# Nanobody mutations against a NifU domain

A phenylalanine on a helix marks this site, surrounded by other hydrophobic side chains and bordered by charged ones. It belongs to the target, the NIF system FeS cluster assembly NifU N-terminal domain-containing protein from Katanobacteria. All structures and binding effects here are computed, not measured.

Target: MTDTLYKDEFLFHYKNQHNNKSLKIKSHVGKDVNSSCGDEISIELEVKDGIIKDVGYSSSGCIISTGAISILSDFIIGKNLDFVDKLNEDEYIKLLGIDLTFARRKCALVGFTALKNSLNKNEKK

Starting nanobody: EVQLQASGGGLVQAGGSLRLSCAASRSSSSRIHDGWYRQAPGKQRELVASIRPDGTLYYPDSVKGRFAISRDNAENTVYLQMNSLKPEDTAVYYCNTILPLLREFWGQGTQVTVSS

The predicted pose of the binder on its target:
Amino acid sequence: MTDTLYKDEFLFHYKNQHNNKSLKIKSHVGKDVNSSCGDEISIELEVKDGIIKDVGYSSSGCIISTGAISILSDFIIGKNLDFVDKLNEDEYIKLLGIDLTFARRKCALVGFTALKNSLNKNEKK
Amino acid sequence: EVQLQASGGGLVQAGGSLRLSCAASRSSSSRIHDGWYRQAPGKQRELVASIRPDGTLYYPDSVKGRFAISRDNAENTVYLQMNSLKPEDTAVYYCNTILPLLREFWGQGTQVTVSS
Repeated sequence: MTDTLYKDEFLFHYKNQHNNKSLKIKSHVGKDVNSSCGDEISIELEVKDGIIKDVGYSSSGCIISTGAISILSDFIIGKNLDFVDKLNEDEYIKLLGIDLTFARRKCALVGFTALKNSLNKNEKK
Repeated sequence: EVQLQASGGGLVQAGGSLRLSCAASRSSSSRIHDGWYRQAPGKQRELVASIRPDGTLYYPDSVKGRFAISRDNAENTVYLQMNSLKPEDTAVYYCNTILPLLREFWGQGTQVTVSS
């Protein structure tokens, strides 16, 4: 199913890349790469008292991966880490609410996977 | 754009019940998550109930068995039935909805005060 109602809003995110920035305070960092298409996303979080106060990311990828991380980054600011940690892939895709092929689903998940990696590792801070 | 109006709060004695309502400003079949949150003074806002379009429900252990969320799509209204209320349930209650692309909208809140 294609839903043209949301196409302009998705493209707006791709073009404007909300929160594509570096953080001064980064308590969590994560990264993921989709080796099939070379999409790469790094994400940084400032977390205080279990709440995500700010998000920064860098994205090198397709329209789908870049638009999705812009959308996801806006959504998680103000959220409890526990809520985000319990959010799984299927639930995230349903909340995006766009119809994706299997290949495009993988692109949409690069940013989500980078985020999940940032929650379960202290690799870079 | 969706505007949400939460109502139904008030003062109630412990053991009592209240029913909160959250009316949406427009009809939208694209809502994919509706929820109720609460925030007590000095505490973080916490989710207390949610409902998805397929009817899937969630409650944290602190309210499970006492709170029930429901939705009336014809009236664009989400309800929270709160039973067996405790002083610890005192908070401002906020409703929330999520549209596709993780677009989130919040109501203003309604005060619930439970006296012992």

Numbering runs sequentially along each chain, without an antibody scheme. Initially, the binder's CDR3 loop sets Leu102 against that phenylalanine, target Phe75, and Leu101 against target Tyr6. Binder Arg52, Arg103 and Glu104 form salt bridges with target Glu91, Glu9 and Lys79, respectively. Every mutation is made in the baseline, the best binder so far.

## Candidate 1

Q: How do Ser30 to Asp, Leu101 to Lys and Leu102 to Asn fare?

A: The candidate scores below the baseline and has no reliable pose. The leucines cover hydrophobic target residues, including Phe10, Ile71 and Phe75, which probably suit polar replacements poorly.

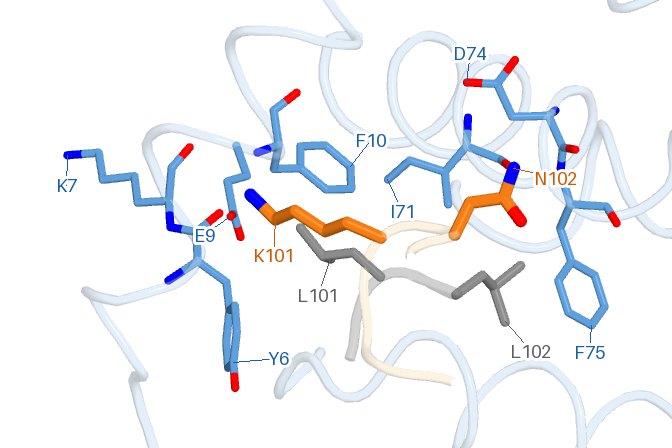
Leu101 to Lys and Leu102 to Asn are overlaid on the baseline pose near target Tyr6 and Phe75, with old side chains gray, new ones orange and target residues blue. Only one of the repeated predictions is pictured each time, with dashes for its possible hydrogen bonds; the text follows the consensus of the predictions, so the two can differ.

## Candidate 2

Q: What does Ser30 to Ile do?

A: It is predicted to improve binding and joins the baseline. This CDR1 position loses its hydrogen bond to target Tyr6 and makes no lasting contact. Elsewhere, binder Leu101 leaves target Phe10, while binder Ile32 gains target Lys94 and binder Pro53 gains target Lys94 and Leu95, so the benefit may be indirect.

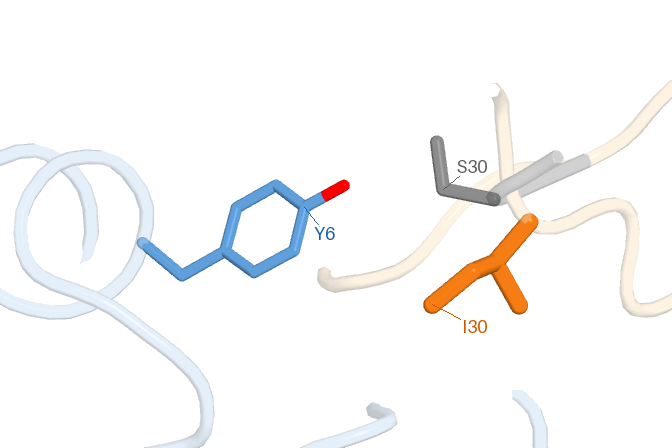
Ser30 to Ile appears beside target Tyr6.

## Candidate 3

Q: What follows from Arg52 to Glu with Leu102 to Phe?

A: The predicted effect is strongly negative, and the binder's placement is uncertain. Reversing the CDR2 charge that pairs with target Glu91 could turn attraction into repulsion, though this candidate cannot separate the two mutations.

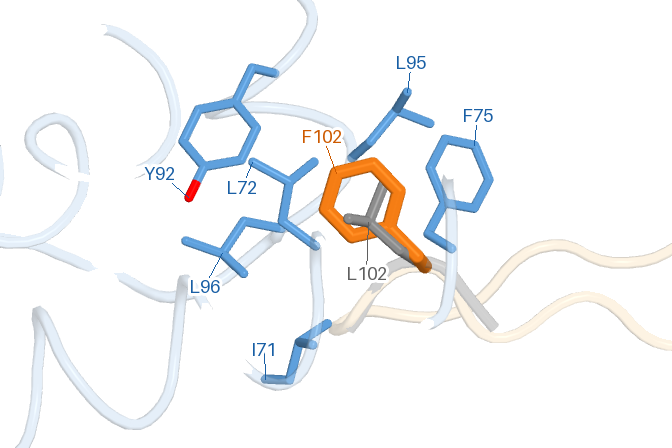
Leu102 to Phe appears among target Ile71, Phe75 and Tyr92.

## Candidate 4

Q: How does Arg103 to Trp compare?

A: It scores far below the baseline. Tryptophan rests against target Tyr6 and Glu9, but the salt bridge to Glu9 is gone. Aromatic bulk seems a poor substitute for charge pairing here.

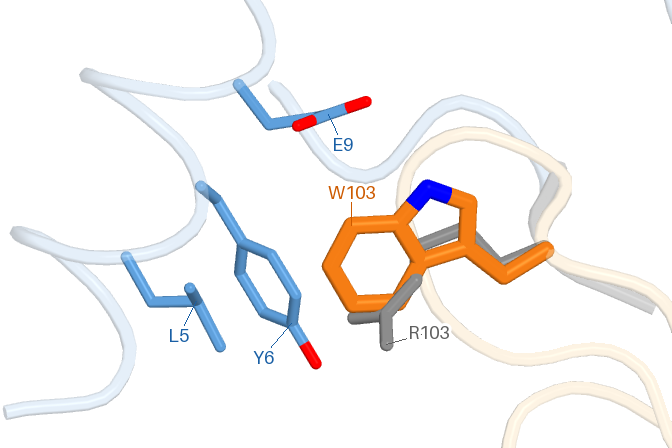
Arg103 to Trp is shown with target Tyr6 and Glu9.

## Candidate 5

Q: What about Leu101 to Val, Arg103 to Ala and Glu104 to Thr?

A: Together they are predicted to diminish binding greatly. No dependable pose emerges, but the new side chains cannot form the salt bridges to target Glu9 and Lys79, and valine has less reach toward target Tyr6.

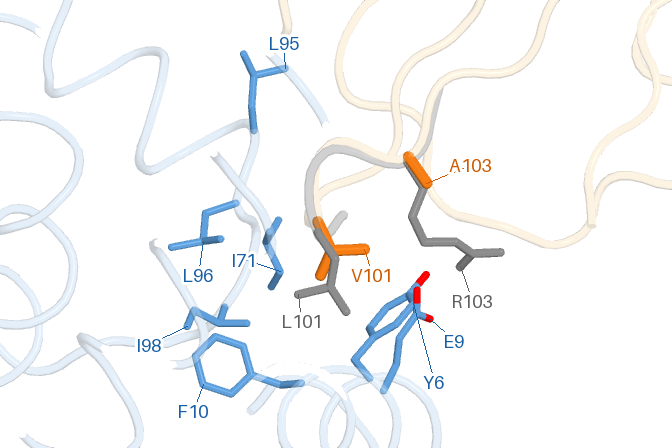
Leu101 to Val and Arg103 to Ala are overlaid on the baseline pose near target Tyr6 and Glu9.

## Candidate 6

Q: How do Asp54 to Ala, Leu102 to Gln and Glu104 to Ser perform?

A: The candidate is far inferior by the score, with its pose unresolved. Binder Asp54 only grazes target Lys94, so likelier causes are a polar amide facing the hydrophobic patch and the missing charge opposite target Lys79.

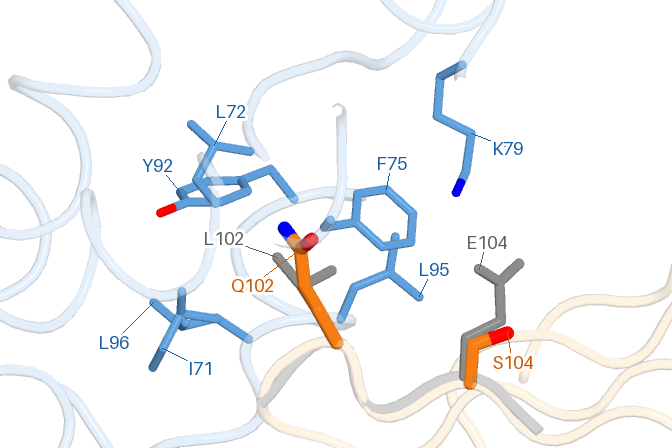
Leu102 to Gln and Glu104 to Ser are overlaid on the baseline pose near target Phe75 and Lys79.

## Candidate 7

Q: What comes of Leu101 to Met with Arg103 to Tyr?

A: The pair is predicted to impair binding severely, and its contacts are uncertain. Tyrosine lacks the charge that complements target Glu9, and flexible methionine may fit target Tyr6 and Ile71 less snugly than leucine.

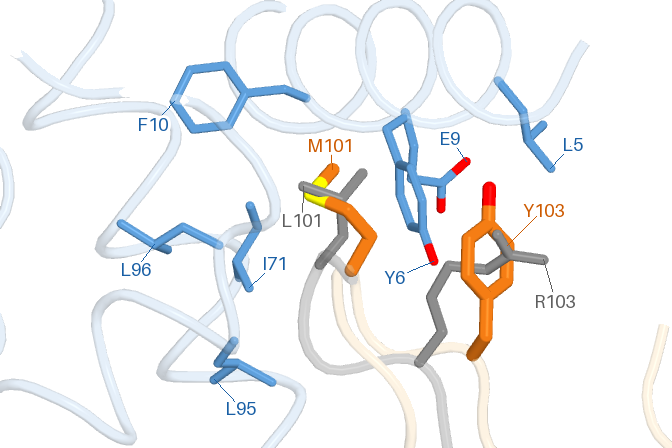
Leu101 to Met and Arg103 to Tyr appear near target Tyr6, Glu9 and Ile71.

## Candidate 8

Q: Where do Arg52 to Gly and Arg103 to Asn leave the design?

A: It scores far below the baseline. Glycine gives up the salt bridge to target Glu91, while asparagine offers target Glu9 only a hydrogen bond. Binder Leu101 regains target Phe10, but some contacts with target Lys94 and Leu95 disappear. Losing both charge pairs plausibly explains the drop.

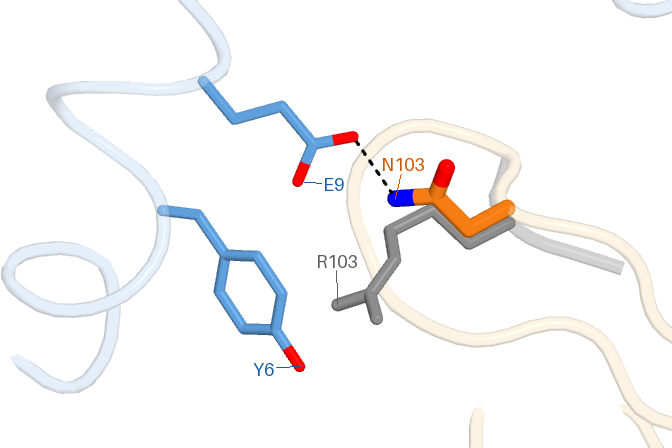
Arg103 to Asn is drawn beside target Tyr6 and Glu9.

## Candidate 9

Q: What do Pro53 to Gly, Ile98 to Leu and Leu102 to Trp do?

A: Their predicted effect is sharply negative, leaving no trustworthy pose. All three original residues touch target Leu95. Tryptophan may crowd that patch and glycine may loosen CDR2, but neither is tested alone.

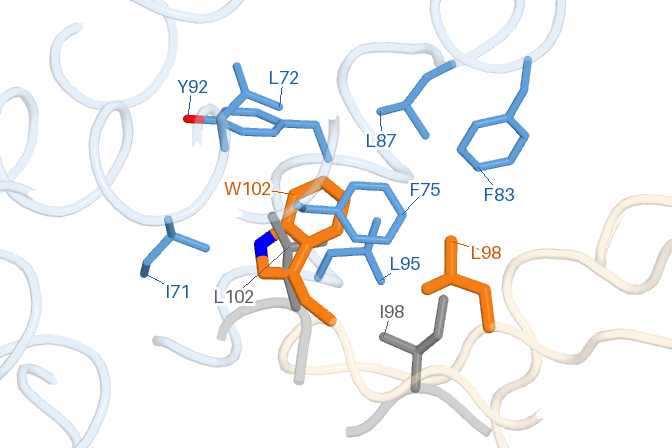
Leu102 to Trp and Ile98 to Leu appear with target Phe75, Tyr92 and Leu95.

## Candidate 10

Q: How about Leu101 to Pro, Leu102 to Lys and Arg103 to Lys?

A: By the score, this set is far inferior, and it cannot be placed reliably. Binder Leu101 makes backbone hydrogen bonds with target Leu95 and Leu96, which proline, lacking an amide hydrogen, could disrupt. Binder Lys102 would bring charge into hydrophobic surroundings.

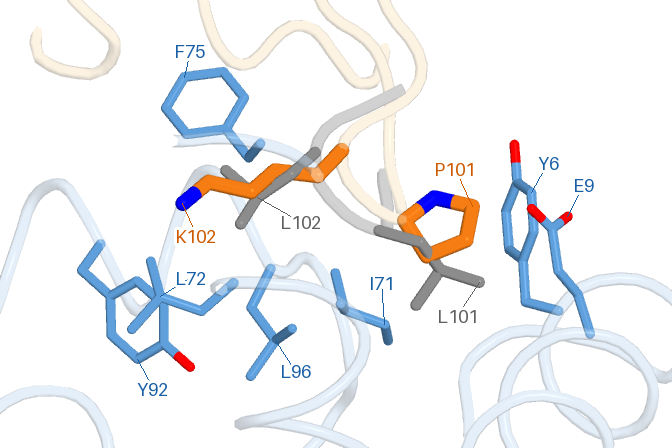
Leu101 to Pro and Leu102 to Lys are overlaid on the baseline pose near target Tyr6 and Phe75.

## Candidate 11

Q: What results from Ile32 to Tyr, Leu101 to Trp and Glu104 to Ile?

A: They are predicted to diminish binding substantially, with no settled pose. The large rings may not fit where smaller side chains meet target Leu95 and Tyr6, and the salt bridge to target Lys79 cannot form.

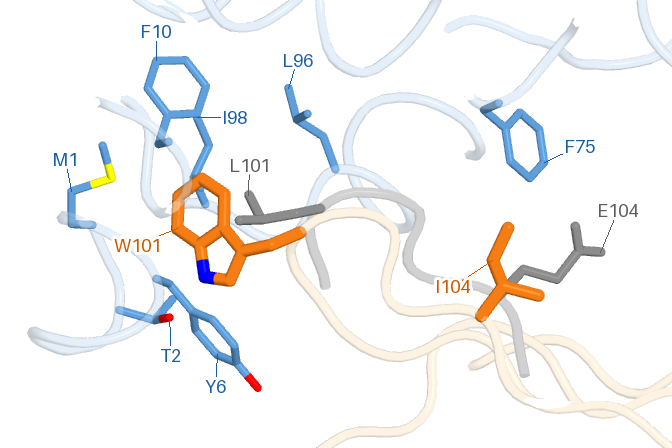
Leu101 to Trp and Glu104 to Ile are overlaid on the baseline pose near target Tyr6 and Phe75.

## Candidate 12

Q: How do Ile32 to Ala, Pro53 to Ile and Pro100 to Lys compare?

A: The candidate scores below the baseline. Alanine loses target Lys94 and Leu95, and isoleucine keeps target Lys94 but loses Glu91 and Leu95. Lysine preserves contact with target Tyr6 and Gly97, while binder Leu101 leaves target Ile71. Sparser packing is a likely cause.

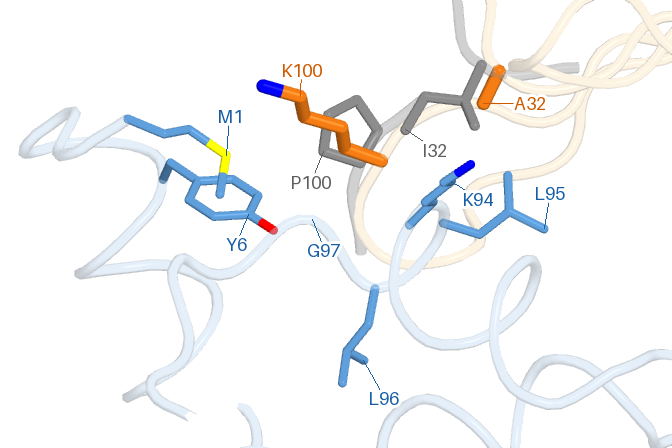
Pro100 to Lys and Ile32 to Ala appear near target Tyr6, Leu95 and Gly97.

## Candidate 13

Q: What happens with Pro53 to Val and Leu101 to Ile?

A: The predicted effect is heavily negative, and the pose is unclear. Both replacements are hydrophobic, so shape may matter: branching nearer the backbone could disturb the fit at target Lys94 or Tyr6.

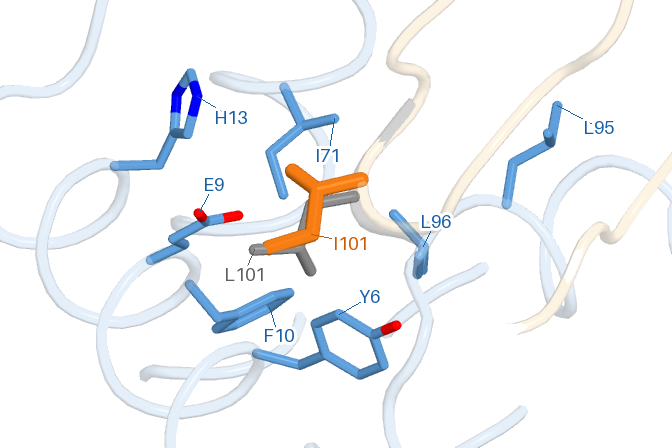
Leu101 to Ile is shown among target Tyr6, Glu9 and Ile71.

## Candidate 14

Q: How do Ile32 to Val and Leu102 to Phe fare?

A: They are predicted to boost binding, and both enter the baseline. Valine retains target Lys94 and Leu95. Phenylalanine keeps leucine's contacts and adds target Leu96, perhaps filling the patch better, though its contribution is not isolated. Binder Arg52 gains a hydrogen bond to the backbone of target Lys86, while binder Leu101 loses target Ile71. In hindsight, Arg52 to Glu is the likelier problem in candidate 3.

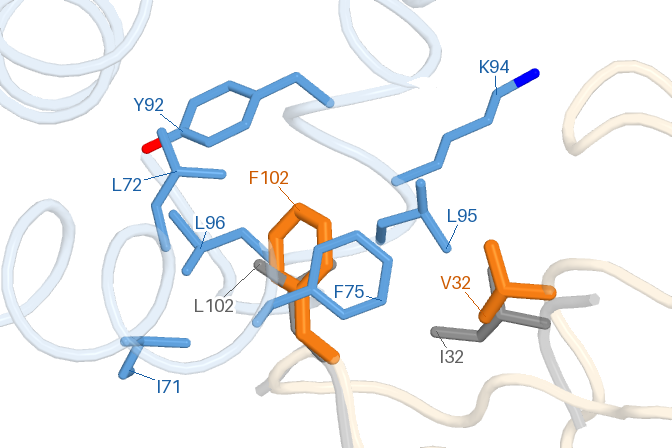
Leu102 to Phe and Ile32 to Val appear with target Phe75, Leu95 and Leu96.

## Candidate 15

Q: What about Pro53 to Ile, Tyr58 to Ile and Phe102 to Leu?

A: This combination scores far below the baseline and lacks a credible pose. It removes the ring that reaches target Leu96 and the proline lying against target Glu91, Lys94 and Leu95. Either may matter more than binder Tyr58, which merely brushes target Lys86.

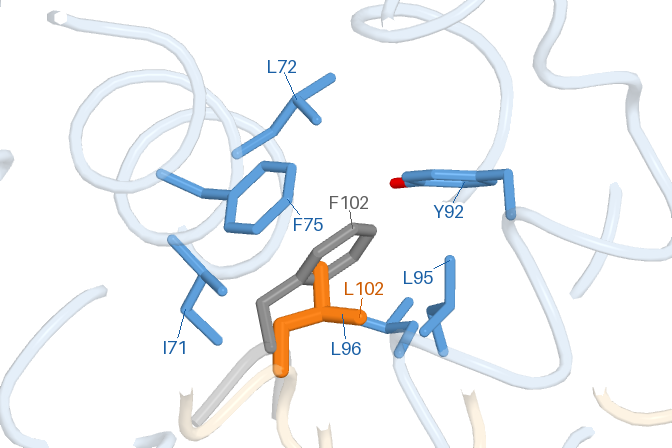
Phe102 to Leu is overlaid on the baseline pose near target Phe75 and Leu96.

## Candidate 16

Q: What does Thr56 to Ser do?

A: The predicted effect is roughly neutral, so the baseline stays. Neither side chain at this CDR2 position holds a contact with the target.

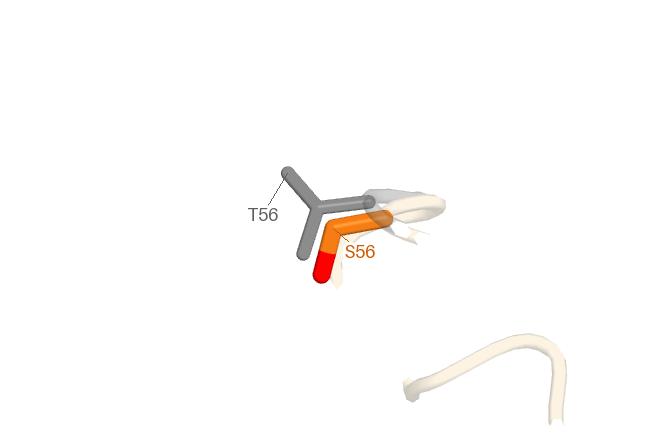
Thr56 to Ser is shown with no target residue near enough to draw.

## Candidate 17

Q: What comes of His33 to Val, Thr56 to Ser and Tyr58 to Val?

A: The candidate is superior by the score, and all three are kept. Binder position 33 switches from target Phe83 to Leu95, a suitable partner for valine, while binder Ser56 and Val58 make no persistent contact. Binder Arg52 loses target Lys86, and binder Pro53 loses target Leu95. Binder Asp54 no longer lies near target Glu91, possibly easing repulsion. Serine alone changes little, suggesting that one or both valines contribute.

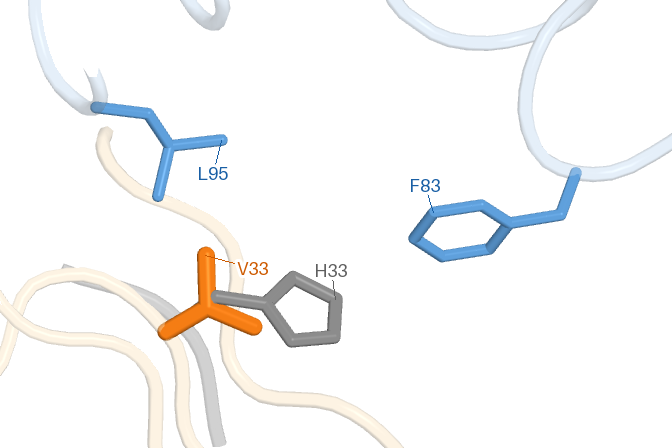
His33 to Val appears with target Phe83 and Leu95.

## What this target wants

Candidate 17 is the best overall, scoring far above the start with a confidently predicted interface. It carries Ser30 to Ile, Ile32 to Val, His33 to Val, Thr56 to Ser, Tyr58 to Val and Leu102 to Phe.

Final nanobody: EVQLQASGGGLVQAGGSLRLSCAASRSSSIRVVDGWYRQAPGKQRELVASIRPDGSLVYPDSVKGRFAISRDNAENTVYLQMNSLKPEDTAVYYCNTILPLFREFWGQGTQVTVSS

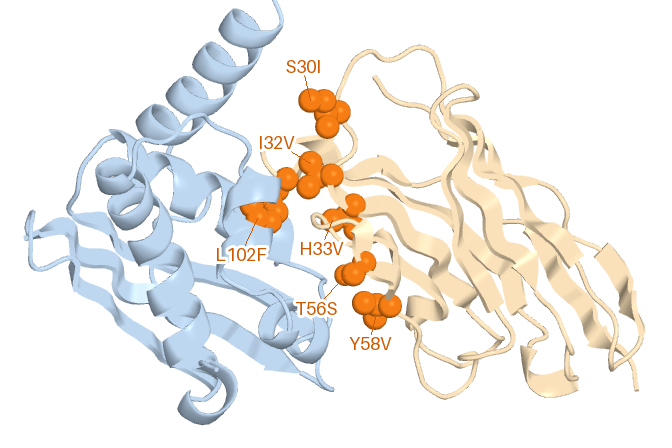
The final complex shows the target in pale blue and the binder in pale orange, with mutated side chains as orange spheres.

The predictions favor a hydrophobic CDR3 core: binder Leu101 against target Tyr6, and binder Phe102 among target Ile71, Leu72, Phe75 and Tyr92. Backbone hydrogen bonds tie this pair to target Leu95 and Leu96. Compact nonpolar residues at binder positions 32, 33, 53 and 98 extend the packing around target Lys94 and Leu95.

At the rim, the predictions favor complementary charges, with binder Arg52 facing target Glu91 and binder Glu104 facing target Lys79. Arginine is also preferred at binder position 103, although its salt bridge to target Glu9 is not among the final design's contacts.

Candidates that put polar groups in the core, remove those charges, introduce tryptophan, or replace binder Leu101 or Pro53 all score lower. The predictions argue for avoiding such changes, though most are tested only in combination.